Researcher: The surface in question is a mostly helical patch, with both nonpolar and charged side chains, on an ANTAR domain-containing protein from an unclassified Streptomyces. The binder is an 88-residue minibinder.

Target sequence: MRDQENPRPSDEAGELEEKVAELRRAVVSHAVVDQAVGVVVAYCGLAPDAARDVLDDISRDSGTELRSVSERLVRWPHEGRLPDDLRRPLEAALDRRRGDTP

Starting binder: SNREMRKLLDEILETLIEVAIEELSPRLANYLIGALEALAASIPLPSKEEVIAILDKMLEAVDLVAEGEPRKKIKEAIRKHKSEVENL

In silico complex, binder last:
């Protein structure tokens, strides 16, 4: 349902969200990978380089392209759960890094 | 109180993303964008303590990847929102 006649009450907030979306599209596959790094940093407590290693491990272990893994992780909070085909490799990668952290 | 946390997370998302885009390289801005969108969209809604922990992680990450005036501006924005969460 589109309602084109009543713009949102907070035009600045809507404009910011659209600008963010445009910047993501302009920075192709690297943007979504970088966003997934941010998710892992924030939720798993890793430095960015270690978080990137986690993404690489998930891609390798699941046989899924890095971009696709990244898109699923960025969408994870909206879906409410992470599918087992990504969750298991994520847990394994975190366990590997947890042993390296201390 | 869930309603207040939801509104605050939406505000955090919008304001911190704007600062990140203005002050940081696209790569670094995207790190923060990913973390902020995940935080704001979390189901179930994160606890006050979980939000604070993630904001502290972002402060640490900013120190590793940014410097100078951009670092100061981003950290000030994160600290302001952290204080708002602490006061819920």
């Amino acid at each position: 349902m589109r309602d084109q006649e009543n713009p949102r009450p907070s035009d600045e907030a809507g404009e910011l969200e659209e600008k963010v979306a445009e910047l993501r599209r302009a920075v192709v596959s690297h943007a979504v990978v970088d966003q997934a790094v941010g998710v892992v940093v924030a939720y798993c407590g890793l430095a960015p380089d270690a978080a990137r290693d986690v993404l690489d491990d998930i891609s390798r272990d699941s046989g899924t392209e890095l971009r696709s893994v990244s898109e699923r992780l960025v969408r994870w909070p909206h879906e409410g759960r992470l599918p087992d085909d990504l969750r298991r490799p994520l847990e394994a990668a975190l366990d590997r890094r947890r042993g390296d952290t201390p | 109180s869930n309603r207040e946390m939801r509104k605050l997370l939406d505000e955090i998302l919008e304001t911190l993303i704007e600062v990140a885009i203005e002050e940081l390289s696209p790569r670094l801005a995207n790190y923060l964008i990913g973390a902020l969108e995940a935080l704001a969209a979390s189901i179930p809604l994160p606890s006050k303590e979980e939000v604070i922990a993630i904001l502290d992680k972002m402060l640490e990450a900013v120190d590793l990847v940014a410097e100078g005036e951009p670092r100061k501006k981003i950290k000030e924005a994160i600290r302001k929102h952290k204080s708002e969460v602490e006061n819920l």

Modeller: All structures and binding effects here are computed estimates, untested by experiment. Each trial edits the baseline, the best binder so far.

Researcher: What does A41->G do, in the binder's second helix?

Modeller: The starting binder has no reliable placement, so A41 has no assignable partner. The edit is predicted to boost binding greatly and is kept. The G41 backbone hydrogen-bonds to target H78; losing the methyl may allow a closer approach.

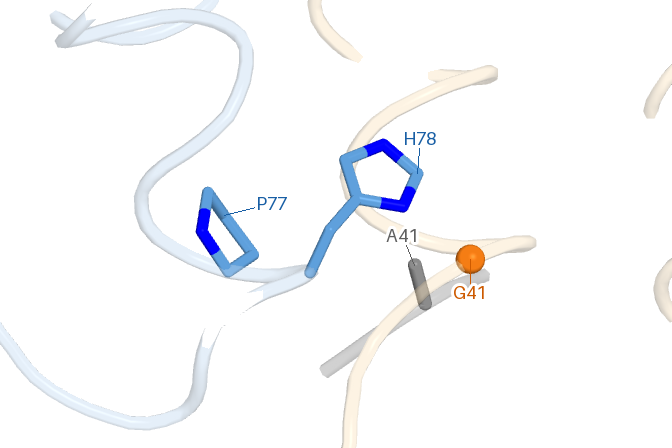
Binder edit A41->G near target P77 and H78, with the old side chain gray, the new one orange and target residues blue. Only one of the repeated predictions is pictured each time, with dashes for its possible hydrogen bonds; the text goes by what most predictions agree on, which may be fewer bonds.

Researcher: And E37->Q with K57->A and L64->I?

Modeller: Binder E37 makes a backbone hydrogen bond to target H78. In the third helix, K57 grazes target A42 and G45, and L64 rests on target A47. The variant underperforms badly in silico. It has no dependable pose, and no single edit can be blamed.

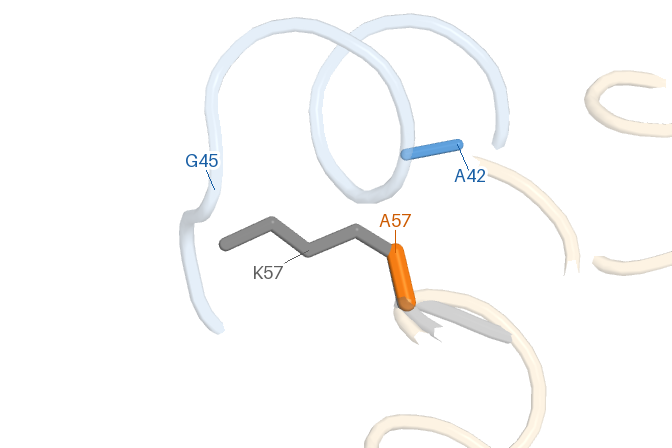
K57->A overlaid on the earlier pose, near target A42 and G45.

Researcher: What about L64->K alone?

Modeller: This replaces the leucine lying against target A47. It is predicted to be neutral, so the baseline stands. The lysine finds no lasting partner, suggesting that the leucine's contact contributes little.

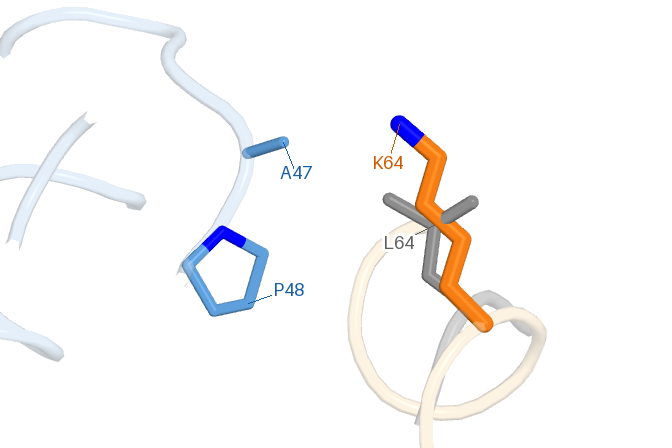
L64->K beside target A47 and P48.

Researcher: Suppose L64->K comes with N30->S and S42->M, both in the second helix?

Modeller: Besides L64's contact, binder N30 touches target A31, D34 and Q35, hydrogen-bonding to the last, while binder S42 skims target Y43, P77 and H78. The trio outperforms in silico and becomes the baseline.

The binder repositions. S30 sits against target D34, M42 has no stable partner, and K64 lies along target V41 and G45, hydrogen-bonding to the G45 backbone. Binder A35, A38 and L39 now meet target G38, V39 and A42 respectively, while contacts from binder I33 to target Q35, A38 to target Y43 and E37's backbone to target H78 are lost. Closer nonpolar packing may explain the gain, which belongs to the combination.

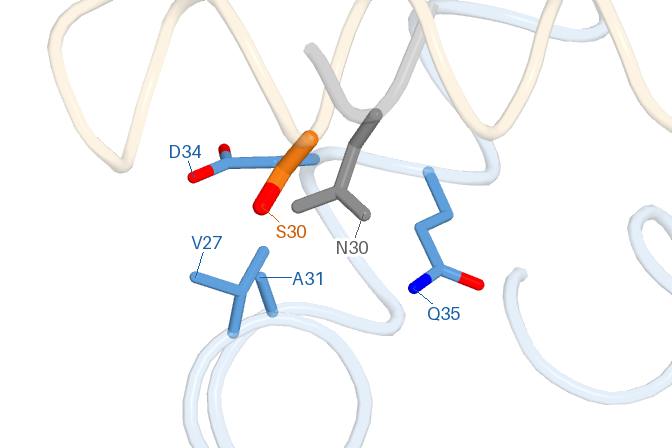
N30->S near target V27, A31, D34 and Q35, with the old binder overlaid on the new pose.

Researcher: How about M5->Y, E37->R and A61->V?

Modeller: Binder M5 and A61, in the first and third helices, lack steady partners, and E37 only brushes target H78. The set is predicted to be beneficial and is carried forward. Y5 stays unengaged, R37 grazes target Q35 and P77, and V61 reaches target A42. Valine's extra nonpolar bulk may help, though its effect is not isolated.

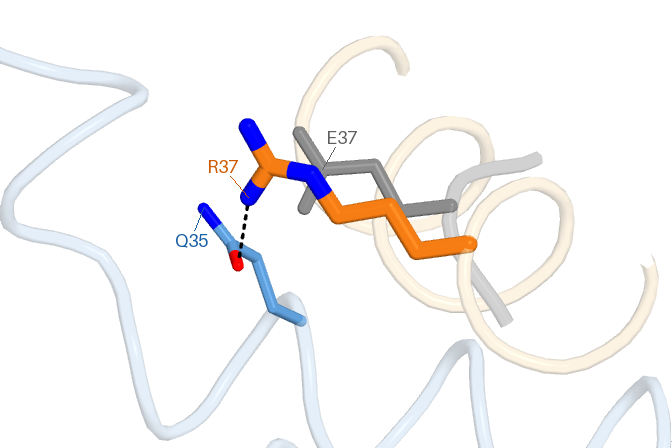
E37->R beside target Q35.

Researcher: What happens with E22->Y, P26->I and Y31->L?

Modeller: Binder E22, in the first helix, has no regular partner. Early in the second, P26 rests on target V27, and Y31 on target D34, V37 and P48. These edits are predicted to diminish binding sharply. No reliable pose remains, and either altered contact could be involved.

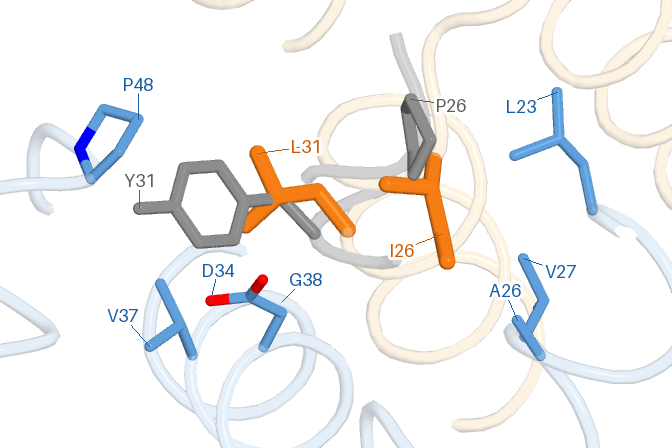
Y31->L and P26->I near target V27, D34, V37 and P48.

Researcher: And Y31->N by itself?

Modeller: It removes the ring covering target D34, V37 and P48. The prediction is neutral, and tyrosine stays. Asparagine hydrogen-bonds to the backbone of target D34, perhaps offsetting the lost packing.

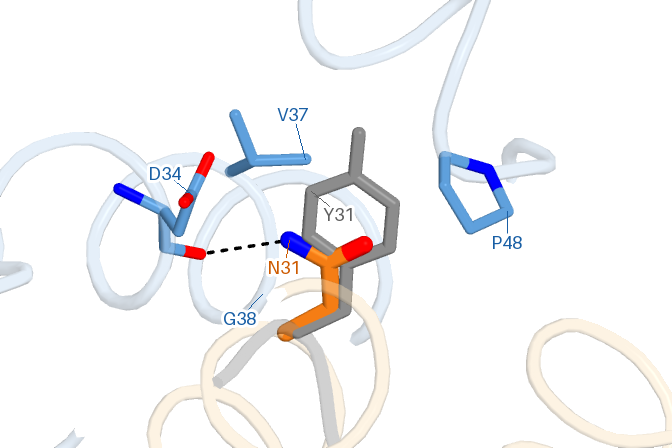
Y31->N near target D34, V37, G38 and P48.

Researcher: What of the longer amide, Y31->Q?

Modeller: Replacing the same ring, it performs about like the baseline in silico and is not adopted. Glutamine hydrogen-bonds to target D34 and lies against both it and V37. An aromatic ring appears dispensable here.

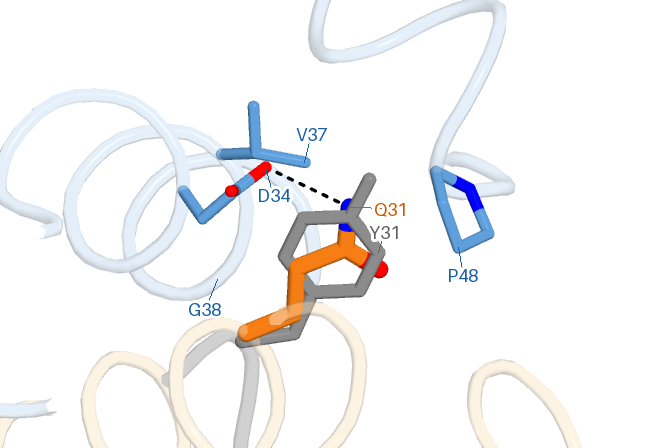
Y31->Q near target D34, V37, G38 and P48.

Researcher: How do E18->R, L24->E and A35->P fare?

Modeller: Binder E18, in the first helix, skims target R25; the backbone of loop residue L24 hydrogen-bonds to target R24; and A35 sits on target G38. They are predicted to be strongly deleterious. R18 and E24 disengage. P35 touches target G38, V39 and A42, and binder V65 gains target V41 and P48, but binder A38 and L39 lose their packing. A proline within the helix may distort it.

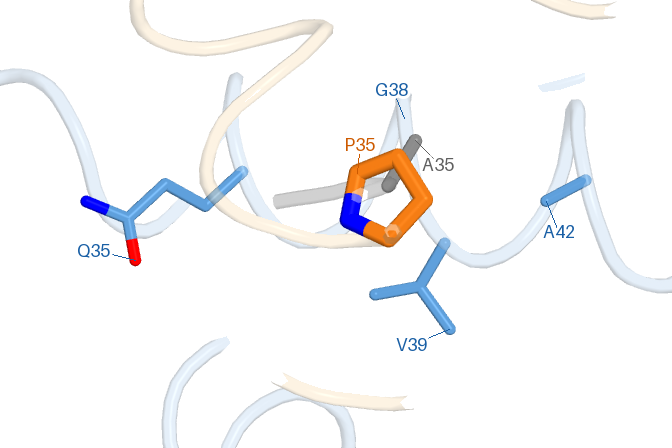
A35->P near target Q35, G38, V39 and A42.

Researcher: Then L24->Q, R27->K and G34->A?

Modeller: Binder L24 has its backbone bond to target R24, R27 brushes target D34, and G34 lightly meets target Q35, G38 and V39. This variant falls far short in silico, with no trustworthy placement. Even a methyl at binder position 34 might crowd the helices, though the other edits could be responsible.

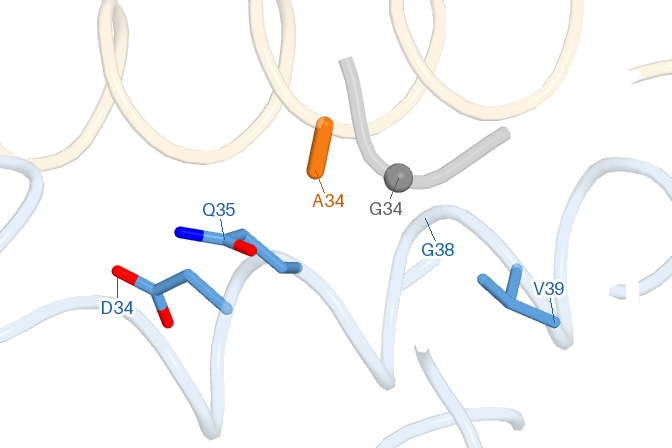
G34->A near target D34, Q35, G38 and V39.

Researcher: What about E22->Y, A35->E and A38->V?

Modeller: Binder E22 is unengaged, while A35 and A38 nestle against target G38 and V39. Predicted binding diminishes steeply, and the pose becomes uncertain. Larger side chains plausibly do not fit where the helices meet.

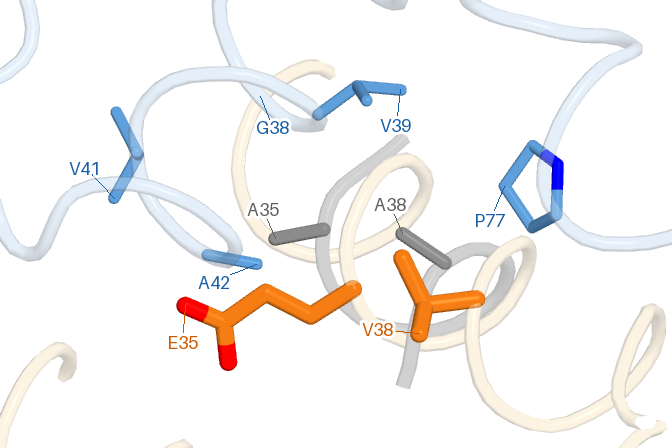
A38->V and A35->E overlaid on the earlier pose, near target G38, V39 and A42.

Researcher: And R27->I, A35->Y and A38->R?

Modeller: These replace the binder's light touch on target D34 and the alanines against target G38 and V39. The result is predicted to be highly deleterious. No clear pose emerges, again consistent with crowding.

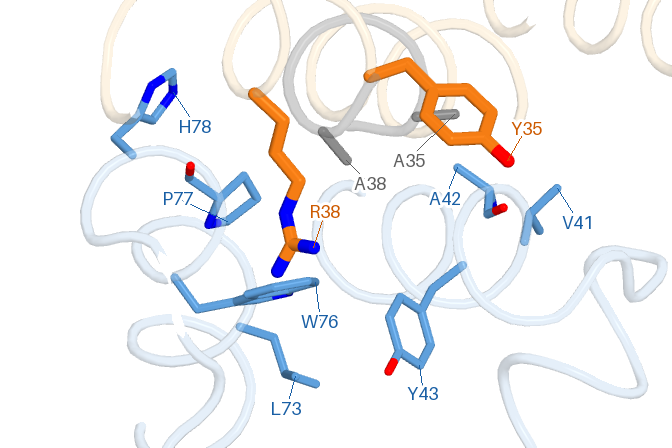
A35->Y and A38->R overlaid on the earlier pose, near target A42, Y43, P77 and H78.

Researcher: What does P26->T do alone?

Modeller: The binder's proline leans on target V27. This one edit is predicted to diminish binding greatly. Threonine still touches that valine, so the contacts do not explain the loss. Proline's rigidity may shape the start of the second helix.

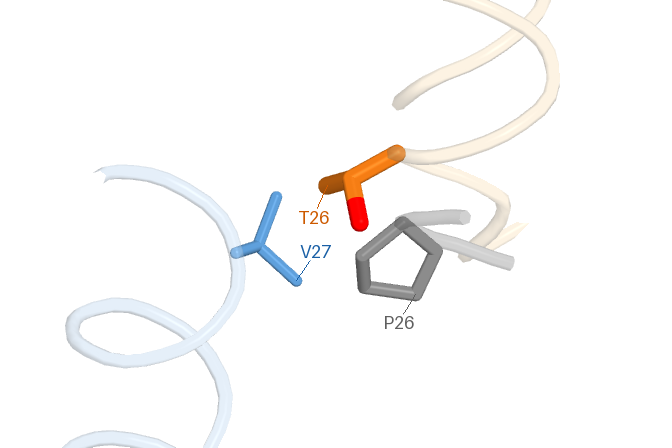
P26->T beside target V27, with the old binder overlaid on the new pose.

Researcher: How about I21->M, R27->E and A38->D?

Modeller: Binder I21, in the first helix, lies on target R25 and makes a backbone hydrogen bond to target R24. R27 grazes target D34, and A38 meets target V39. The variant underperforms heavily in silico and cannot be placed reliably. Glutamate may repel target D34, and burying aspartate against valine is likely costly.

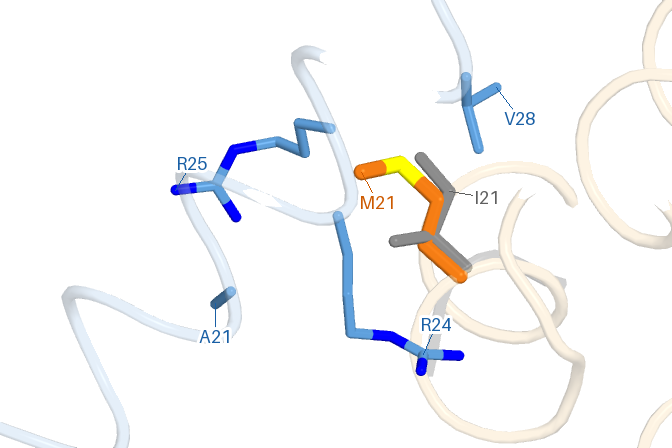
I21->M overlaid on the earlier pose, near target R24, R25 and V28.

Researcher: And P26->F, V61->I and K64->Q?

Modeller: Binder P26 touches target V27, V61 touches target A42, and K64 lies on target V41 and G45 with its hydrogen bond. A large deleterious effect is predicted. F26 keeps target V27, but the binder shifts: I61 moves to target P48, which Q64 only skims. Despite new contacts elsewhere, binder A35, A38 and L39 lose their packing. Losing the proline could alone account for the decline.

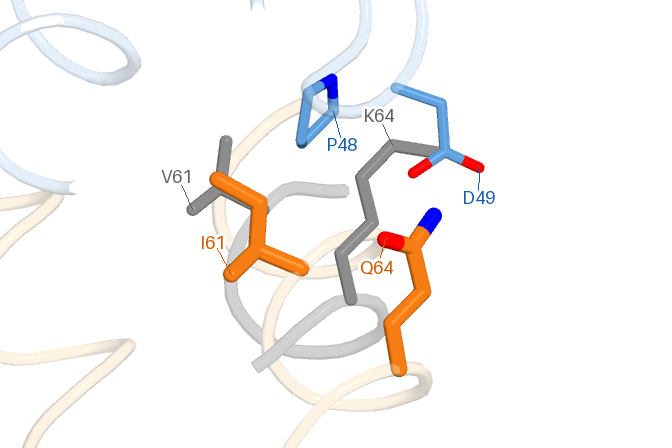
K64->Q and V61->I near target P48 and D49, with the old binder overlaid on the new pose.

Researcher: What comes of L24->D, S30->Y and A35->V?

Modeller: Binder L24 bonds through its backbone to target R24, S30 touches target D34, and A35 touches target G38. In silico, the set underperforms by a wide margin. Y30 spreads over target A31, D34 and Q35, V35 adds target A42, and further contacts form, but D24 disengages. The added contacts may not compensate for releasing the loop.

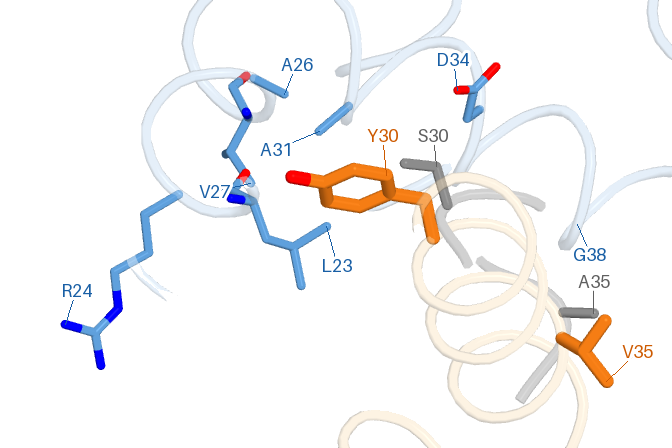
S30->Y and A35->V near target V27, A31, D34 and G38.

Researcher: Next, E22->V, R37->A and A38->R?

Modeller: Binder E22 has no steady partner, R37 brushes target Q35 and P77, and A38 rests on target V39. Together they are predicted to diminish binding severely. The placement becomes unreliable, as in every variant that enlarges binder A38.

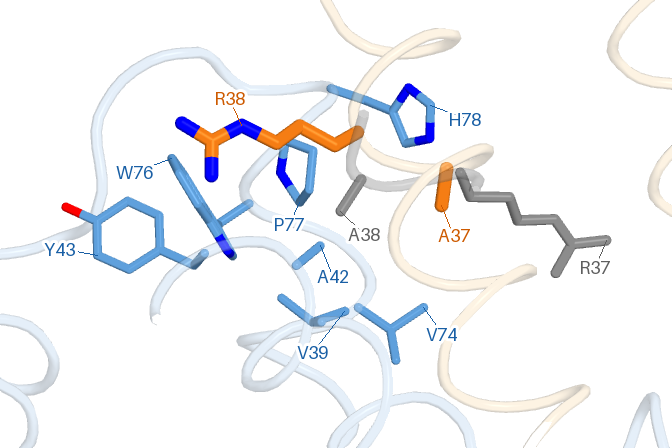
A38->R and R37->A overlaid on the earlier pose, near target V39, Y43, P77 and H78.

Researcher: And E18->G, A35->V and K64->R?

Modeller: Binder E18 skims target R25, A35 sits on target G38, and K64 engages target V41 and G45. The prediction is strongly deleterious. R64 preserves lysine's contacts, but G18 disengages and V35 only grazes target G38, V39 and A42. The binder shifts, gaining contacts through Y31 and K57 while losing those of A38 and L39. Valine may wedge the helices apart.

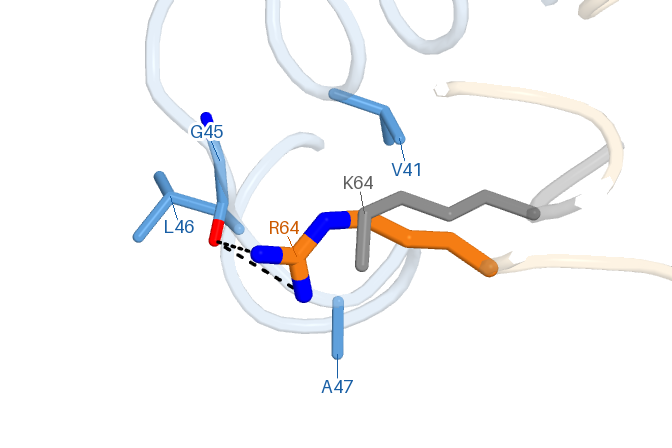
K64->R near target V41, G45, L46 and A47.

Researcher: Which design is best overall?

Modeller: The one carrying A41->G, N30->S, S42->M, L64->K, M5->Y, E37->R and A61->V. It far outperforms the start in silico, with a confidently modelled interface.

Final binder: SNREYRKLLDEILETLIEVAIEELSPRLASYLIGALRALAGMIPLPSKEEVIAILDKMLEVVDKVAEGEPRKKIKEAIRKHKSEVENL

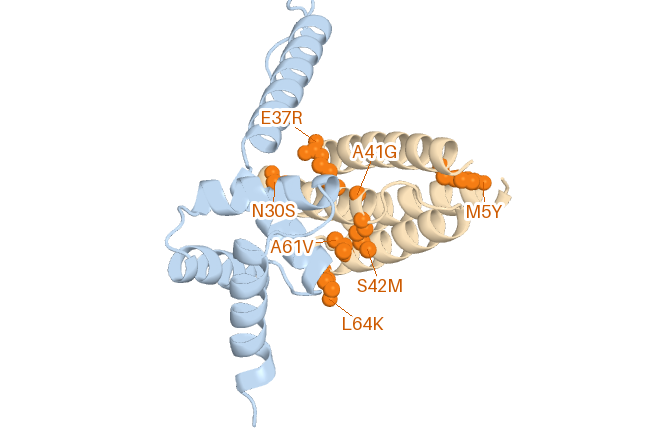
The final complex, with the target pale blue, the binder pale orange and side chains that differ from the start as orange spheres.

Researcher: So what does this target want from a binder?

Modeller: The predictions favor a closely fitting helix with small side chains: binder A35 and A38 against target G38 and V39, with S30 on target D34 and L39 on target A42. Single edits support binder G41 and P26, the latter against target V27. On one flank, the backbones of binder I21 and L24 bond to target R24. On the other, nonpolar V61 meets target A42, and long K64 reaches target V41 and the G45 backbone. Binder position 31 accepts tyrosine or an amide.

The predictions argue against replacing binder P26. They also disfavor enlarging binder G34, A35 or A38 and putting polar residues in place of L24, although that evidence comes only from combined edits.